# Editing a nanobody against an Ignavibacterium thioredoxin-like fold protein

A glutamate on a helix, neighboring a strand rich in valine and isoleucine, marks this site on a thioredoxin-like fold domain-containing protein from Ignavibacterium. The binder is a nanobody (VHH). Nothing here is measured: all structures and all effects on binding are a model's predictions.

Target sequence: MDLTLIVKDNCDACLRVEKALIKLADKRKEIILTVVNIKDLPQPKTQICPALFVNQELYSYGDFNEDKLIAYLQKQYDNGACKNAVYKSN

Starting binder: QVQLVESGGGLVQAGDSLRLACAASGISVSTYTMGWFRQAPGKEREYIARILRREDTTYYADSVKGRYTISRDNAKNTAYLQMNSLKPEDTANYYCAASRIVVTRGRDLLPDYWGQGTQVTVSS

Predicted structure:
């Protein structure tokens, strides 16, 4: 699972979210995390920070709910791994 | 099982160029941030370059900026370090590294995997 967090300088919410995501990625080795400062992006997709992208799609701004994120990541993994099963609802 | 294997080191003269390669197995160079470090005898390991996993956004230490270029070839699952205008002070053991977690603020790379290193010796 590919997570990108866009942050800016002097942003308390950015620091909180960064710390939480680093802790989550340490526990879950399937997570690949990049924390990039918006000033290092020549054409940023957003000016709102912190911005969390999952598999290159915007997931959330600001603080996030860890349990909801984990559930979302699990759904993304199951959909990608579900080659031999057909689900009519999810 | 992850392995990073560096190659391409050797003895060269000042002003020469070398290209180091880091062949990866067990991970993809397209999904990890790849980096290079070096360690001269009696010195601490120096972080010199990295390339982000999805964008060709690079970082170079001031000591090598303008002379070194990091790149990757996803088809060969290999990262490269092109070193030009080599100086005797570039003599070191060069290490490839791969990281799942990158924080670009402060230019710190926190590698999960390291290669065994390849020696580069630049004579004056």
């Amino acid at each position: 699972m590919d997570l990108t967090l866009i942050v800016k300088d002097n942003c308390d919410a950015c620091l909180r979210v960064e710390k939480a995501l680093i802790k989550l990625a340490d526990k879950r080795k399937e997570i690949i995390l990049t924390v990039v400062n918006i000033k290092d992006l020549p054409q940023p997709k957003t000016q709102i920070c912190p911005a969390l992208f999952v598999n290159q799609e915007l997931y959330s701004y600001g603080d996030f709910n860890e349990d909801k994120l984990i559930a979302y990541l699990q759904k993304q993994y199951d959909n990608g791994a579900c080659k031999n099963a057909v689900y009519k609802s999810n | 099982q992850v392995q990073l294997v560096e190659s391409g080191g050797g003895l060269v003269q000042a002003g020469d160029s070398l290209r180091l390669a880091c062949a990866a197995s067990g991970i993809s160079v397209s999904t990890y941030t790849m980096g290079w470090f070096r360690q001269a005898p009696g010195k601490e390991r120096e972080y010199i370059a990295r390339i982000l996993r999805r964008e060709d956004t690079t970082y170079y230490a001031d000591s090598v900026k303008g002379r070194y270029t990091i790149s990757r070839d996803n088809a060969k699952n290999t990262a490269y370090l092109q070193m030009n205008s080599l100086k005797p002070e570039d003599t070191a053991n060069y290490y490839c590294a791969a990281s799942r977690i990158v924080v670009t603020r402060g230019r710190d790379l926190l590698p999960d995997y390291w290669g065994q290193g390849t020696q580069v010796t630049v004579s004056s």

Numbering is sequential along each chain, with no antibody scheme. At the start, binder CDR3 residues R100 to T104 lie along the target strand, pairing backbone to backbone with L33 and V35. Binder R105 forms a salt bridge with that glutamate, target E18, while R53 and R54 in CDR2 do so with target D2.

Each step edits the template, meaning the best binder so far, and is compared with it.

## Step 1: R100->Q and T104->L

Q: Is the variant with R100->Q and T104->L predicted to bind more tightly or more loosely than the template?

A: More loosely. In the template's CDR3, R100 hydrogen-bonds to the backbone of target A25 and I31 and rests against K29, while T104 bonds to the backbone of target V35 and N37. The variant finds no reliable pose. Glutamine is shorter than arginine and leucine lacks threonine's hydroxyl, so either edit could be responsible.

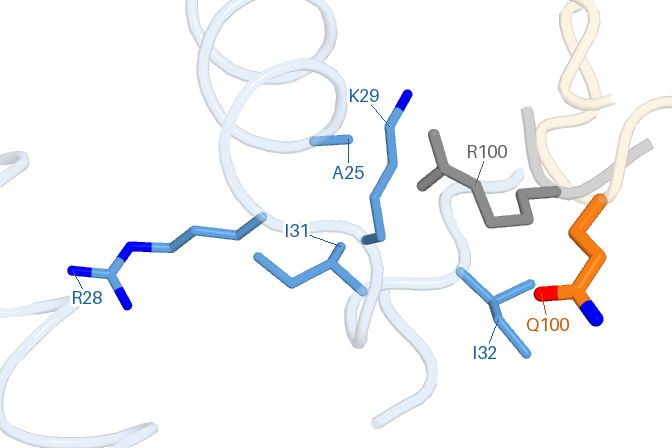
R100->Q near target A25, K29 and I31, with the old side chain gray, the new one orange and target residues blue. Here and below, any dashes link polar atoms that lie close in one sampled model; the discussion ignores those that don't recur across predictions.

## Step 2: R100->S and V103->S

Q: Would R100->S with V103->S be a predicted setback?

A: Yes, modelled binding worsens. Binder V103, in mid-CDR3, sits against target E18 and V35. Serine offers less nonpolar surface there and probably cannot match arginine's reach at 100. The pose becomes uncertain, and the two effects cannot be separated.

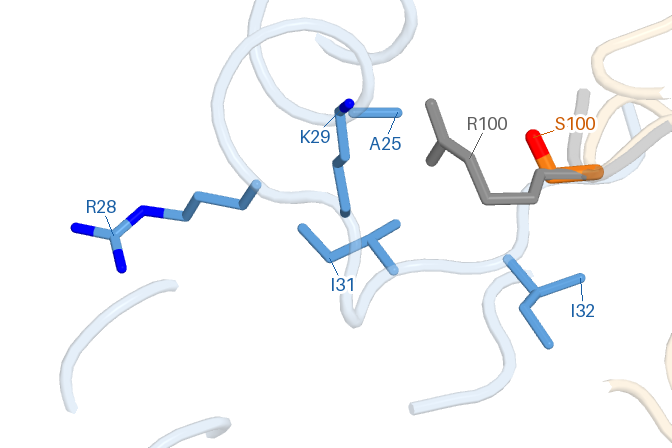
R100->S near target A25, K29 and I31, with the variant laid onto the earlier pose.

## Step 3: T104->Y

Q: Before T104->Y goes on an order sheet, is it expected to hurt binding?

A: Yes, predicted binding suffers. Binder T104 nestles against target V36 and bonds to the backbone on either side of it. With tyrosine, no dependable pose emerges. The ring is probably too large to hold a hydroxyl so close to the strand.

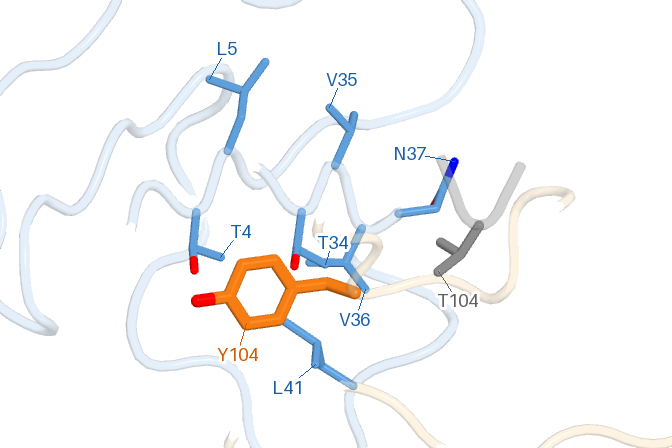
T104->Y near target V35, V36 and N37, with the variant laid onto the earlier pose.

## Step 4: G106->Y

Q: True or false: G106->Y would impair predicted recognition of the target?

A: False; modelled recognition improves. Binder G106, in CDR3, has no lasting target contact. Tyrosine only grazes target E18, and binder T104 loses its bond to target N37. These contacts do not explain the gain, though replacing glycine may steady the loop. Y106 joins the template.

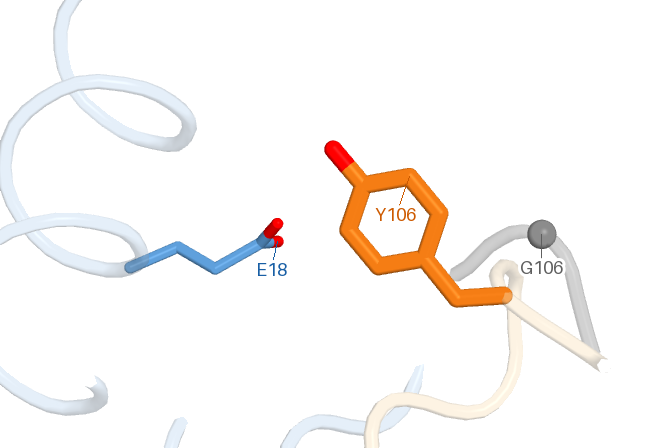
G106->Y beside target E18, with the old binder laid onto the new pose.

## Step 5: T104->H

Q: Does T104->H impair predicted binding?

A: Yes, it is impaired in the model. Histidine keeps the backbone pairing with target V35 and leans on V35, V36 and N37, but threonine's side-chain bond to V35 disappears. Binder R53 also loses its bond to the backbone of target L3. As with tyrosine, a ring seems a poor substitute for a compact hydroxyl.

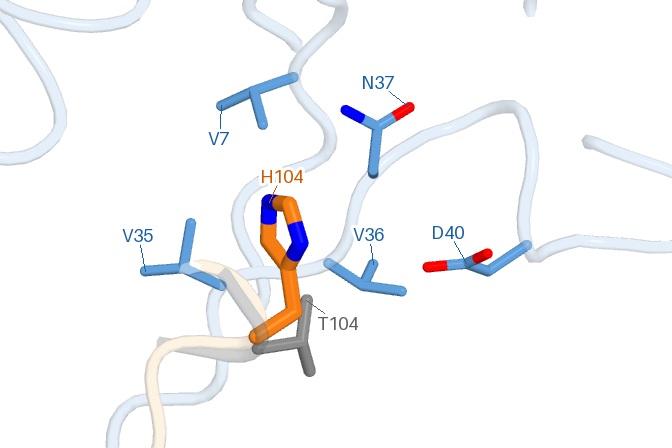
T104->H beside target V35, V36 and N37.

## Step 6: R53->P

Q: Does R53->P sacrifice predicted binding strength?

A: No, computed strength improves. Binder R53 has a salt bridge with target D2, hydrogen bonds to L3 and T34, and contact with I32. Proline merely brushes T34, although binder T104 regains its bond to target N37. Proline's rigidity may shape CDR2 well enough to outweigh the losses. P53 is carried forward.

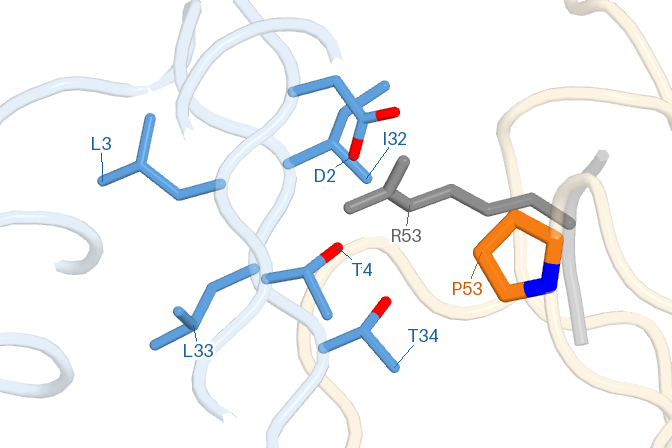
R53->P near target D2, L3, I32 and T34.

## Step 7: T31->N and R100->K

Q: Is the variant with T31->N and R100->K a tighter or a looser binder in the model?

A: Far looser, by prediction. Binder T31, in CDR1, only skims target I32. Binder R100 bonds to the backbone of target A25 and I31 despite the like charge of target K29 nearby. The variant has no trustworthy pose. Lysine keeps the charge without arginine's broad hydrogen-bonding group, a plausible cause, but T31->N may contribute.

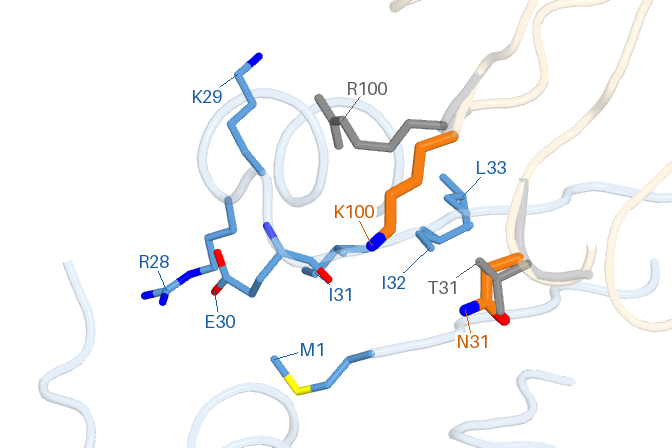
R100->K and T31->N near target K29, I31 and I32, with the variant laid onto the earlier pose.

## Step 8: R105->T

Q: Would R105->T set this binder back in the predictions?

A: Yes, modelled binding worsens sharply. Binder R105 extends from CDR3 to pair with target E18. Short, neutral threonine cannot form that salt bridge, and the model no longer places the binder with confidence. Length, charge or both may matter.

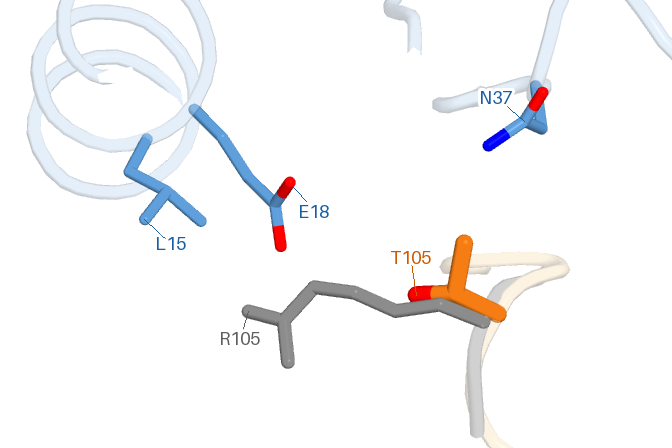
R105->T near target L15, E18 and N37.

## Step 9: T57->N

Q: If T57->N is ordered, should we expect it to hurt binding?

A: No, it is essentially neutral in the model. Binder T57, in CDR2, lightly touches target D40 and L41; asparagine touches only D40. Binder Y59 loses its hydrogen bond and packing with target D40, and binder T104 its bond to target N37, so these contacts appear dispensable. The template keeps T57.

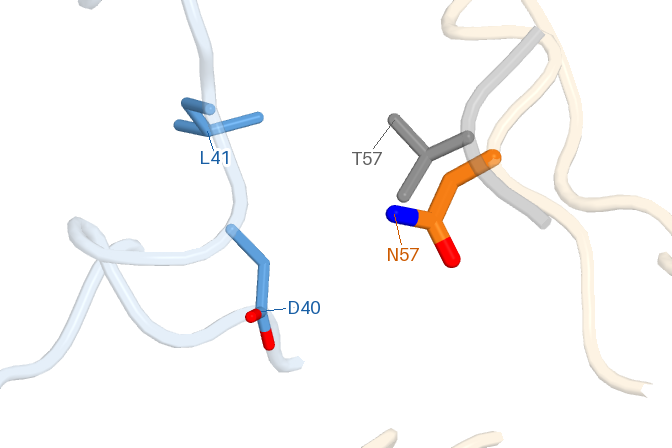
T57->N near target D40 and L41.

## Step 10: R105->M

Q: True or false: R105->M would impair predicted recognition?

A: True, and severely so in the model. Methionine is long and flexible like arginine but has no charge to offer target E18, and no convincing pose results. Length alone appears insufficient.

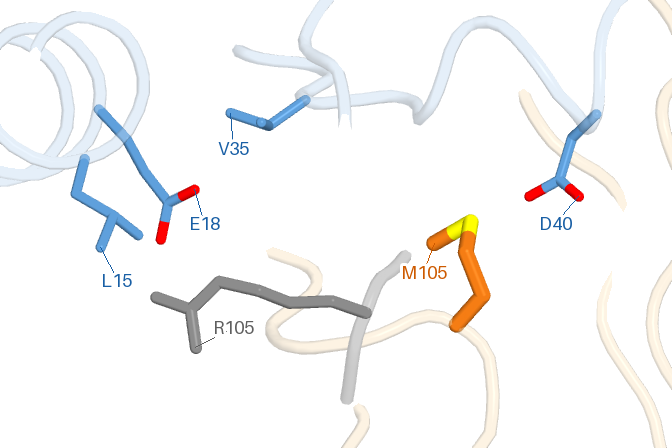
R105->M near target L15, E18 and V35, with the variant laid onto the earlier pose.

## Step 11: P53->F

Q: Does P53->F impair binding in the model?

A: Yes, predicted binding is impaired. Proline's faint contact with target T34 gives way to an equally faint one with D2. Binder R54 loses its packing on target D2, and binder Y59 lets go of target D40. Since proline outperforms both arginine and phenylalanine, compactness or rigidity probably suits this CDR2 position.

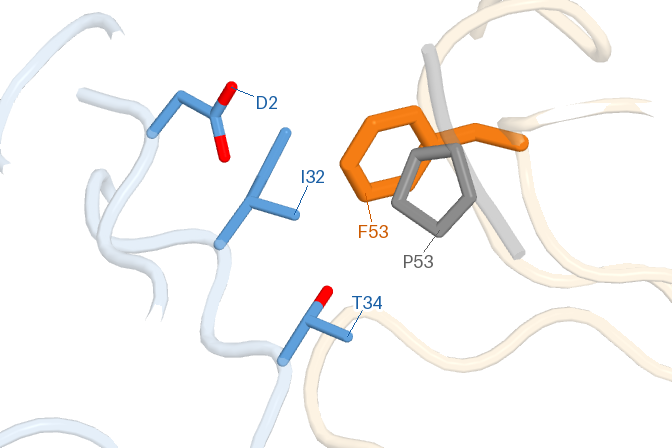
P53->F near target D2, I32 and T34.

## Step 12: T57->I and D108->N

Q: Do T57->I and D108->N together cost predicted strength?

A: No, expected strength improves. Isoleucine, like threonine, just reaches target D40 and L41, while binder Y59 loses its contacts with D40. Position 108 in CDR3 has no regular target contact before or after. Removing its negative charge might suit a site bearing several acidic residues, but the contacts do not explain the gain, and neither edit can be credited alone. Both enter the template.

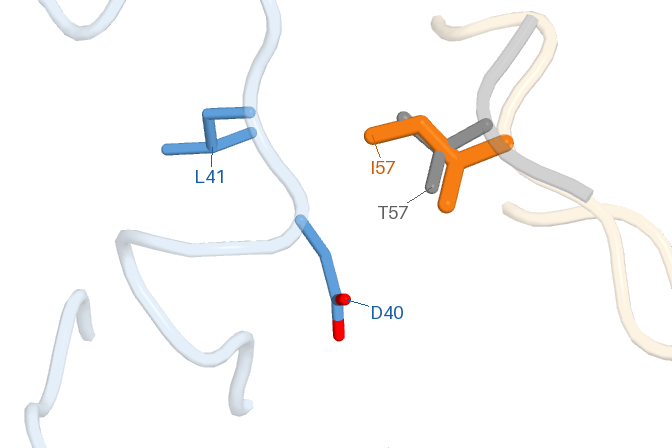
T57->I beside target D40 and L41.

## Step 13: E55->S

Q: Is the E55->S variant predicted to bind more tightly or more loosely?

A: Neither; computed affinity roughly matches the template's. Neither glutamate nor serine at this CDR2 position stays in contact with the target, so removing a negative charge does not help everywhere. E55 stays.

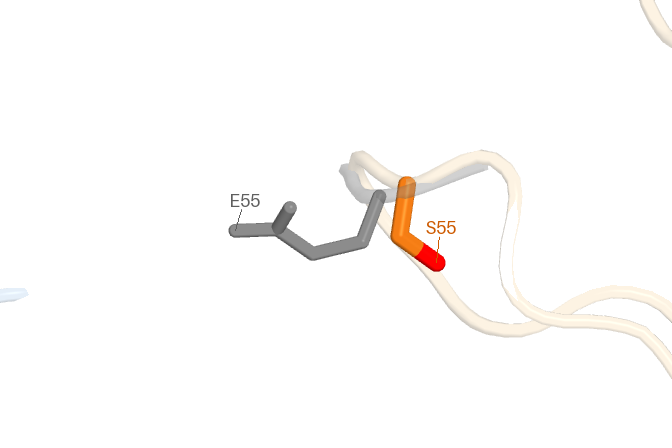
E55->S, with no target residue close enough to draw.

## Step 14: T31->M and R100->Y

Q: Would T31->M with R100->Y be a predicted move backward?

A: Yes, modelled binding becomes far worse. Methionine replaces a residue that hardly meets target I32, and tyrosine is unlikely to reproduce arginine's bonds to the backbone of target A25 and I31. No secure pose is found. Suspicion again falls on the loss of R100, though it is not isolated.

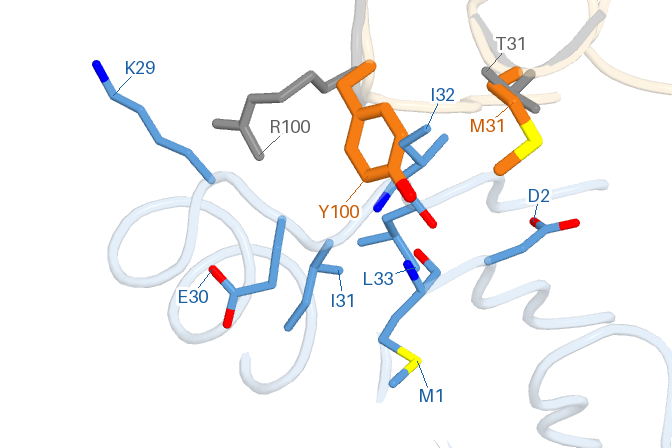
R100->Y and T31->M near target K29, I31 and I32, with the variant laid onto the earlier pose.

## Step 15: S28->T

Q: Before ordering S28->T, is any harm to binding predicted?

A: No, the modelled effect is essentially neutral. This CDR1 position makes no sustained target contact with either residue, so the added methyl group probably has little to act on. S28 stays.

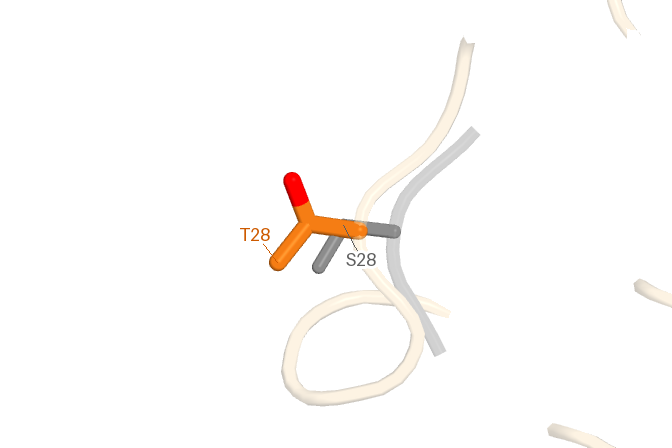
S28->T, with no target residue near enough to show.

## Step 16: R105->Y

Q: True or false: R105->Y would impair recognition in the model?

A: True, predicted recognition falls steeply. Tyrosine lies against target E18, but the salt bridge is gone. Binder V102 loses contact with target T34 and binder T104 its bond to target N37, while binder Y59 regains target D40. Together with threonine and methionine, this suggests that E18 needs a positive partner.

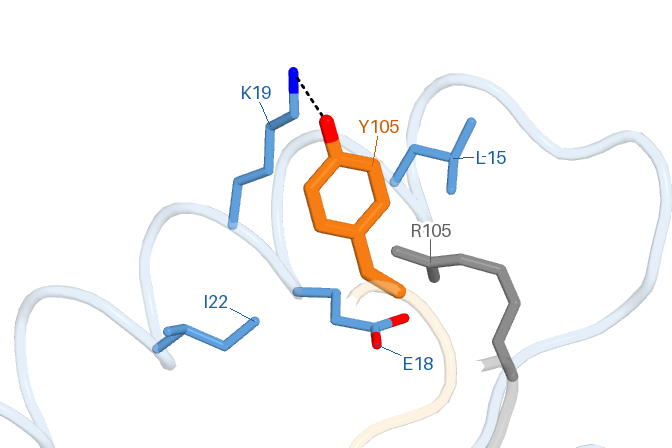
R105->Y near target L15, E18 and I22, with the old binder laid onto the new pose.

## The resulting design

The best design is the template from step 12, carrying R53->P, T57->I, G106->Y and D108->N. It is predicted to bind far better than the start, with a confidently modelled interface.

Final binder: QVQLVESGGGLVQAGDSLRLACAASGISVSTYTMGWFRQAPGKEREYIARILPREDITYYADSVKGRYTISRDNAKNTAYLQMNSLKPEDTANYYCAASRIVVTRYRNLLPDYWGQGTQVTVSS

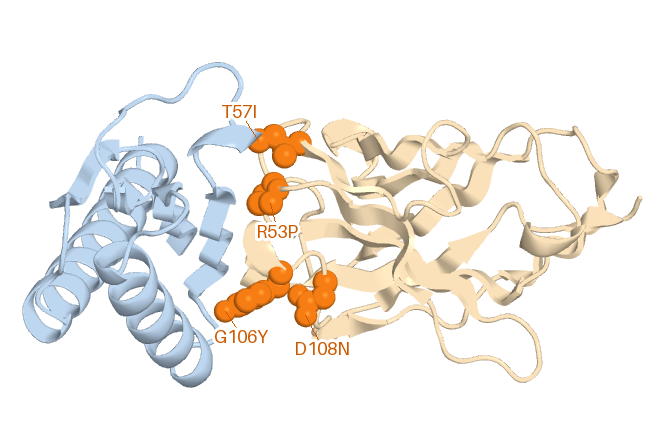
The whole final complex, with the target pale blue, the binder pale orange and side chains that differ from the start as orange spheres.

## What this target wants

The predictions favor a CDR3 paired along target L33 to V35, with nonpolar binder I101, V102 and V103 covering target A25, L33, T34 and V35. They favor arginine at binder 105, opposite target E18, and a compact hydroxyl-bearing threonine at 104. Arginine at binder 100, bonded to the target backbone, also looks worth keeping, although it is only ever replaced alongside another edit.

Around this core, binder R54 keeps a salt bridge with target D2, while binder Y32 and L52 rest on target I32 and T34. The modelled gains come from positions with little final contact: proline at 53, tyrosine at 106, and isoleucine at 57 together with asparagine at 108.

The predictions argue against neutral side chains at binder 105, rings at 104 and large side chains at 53.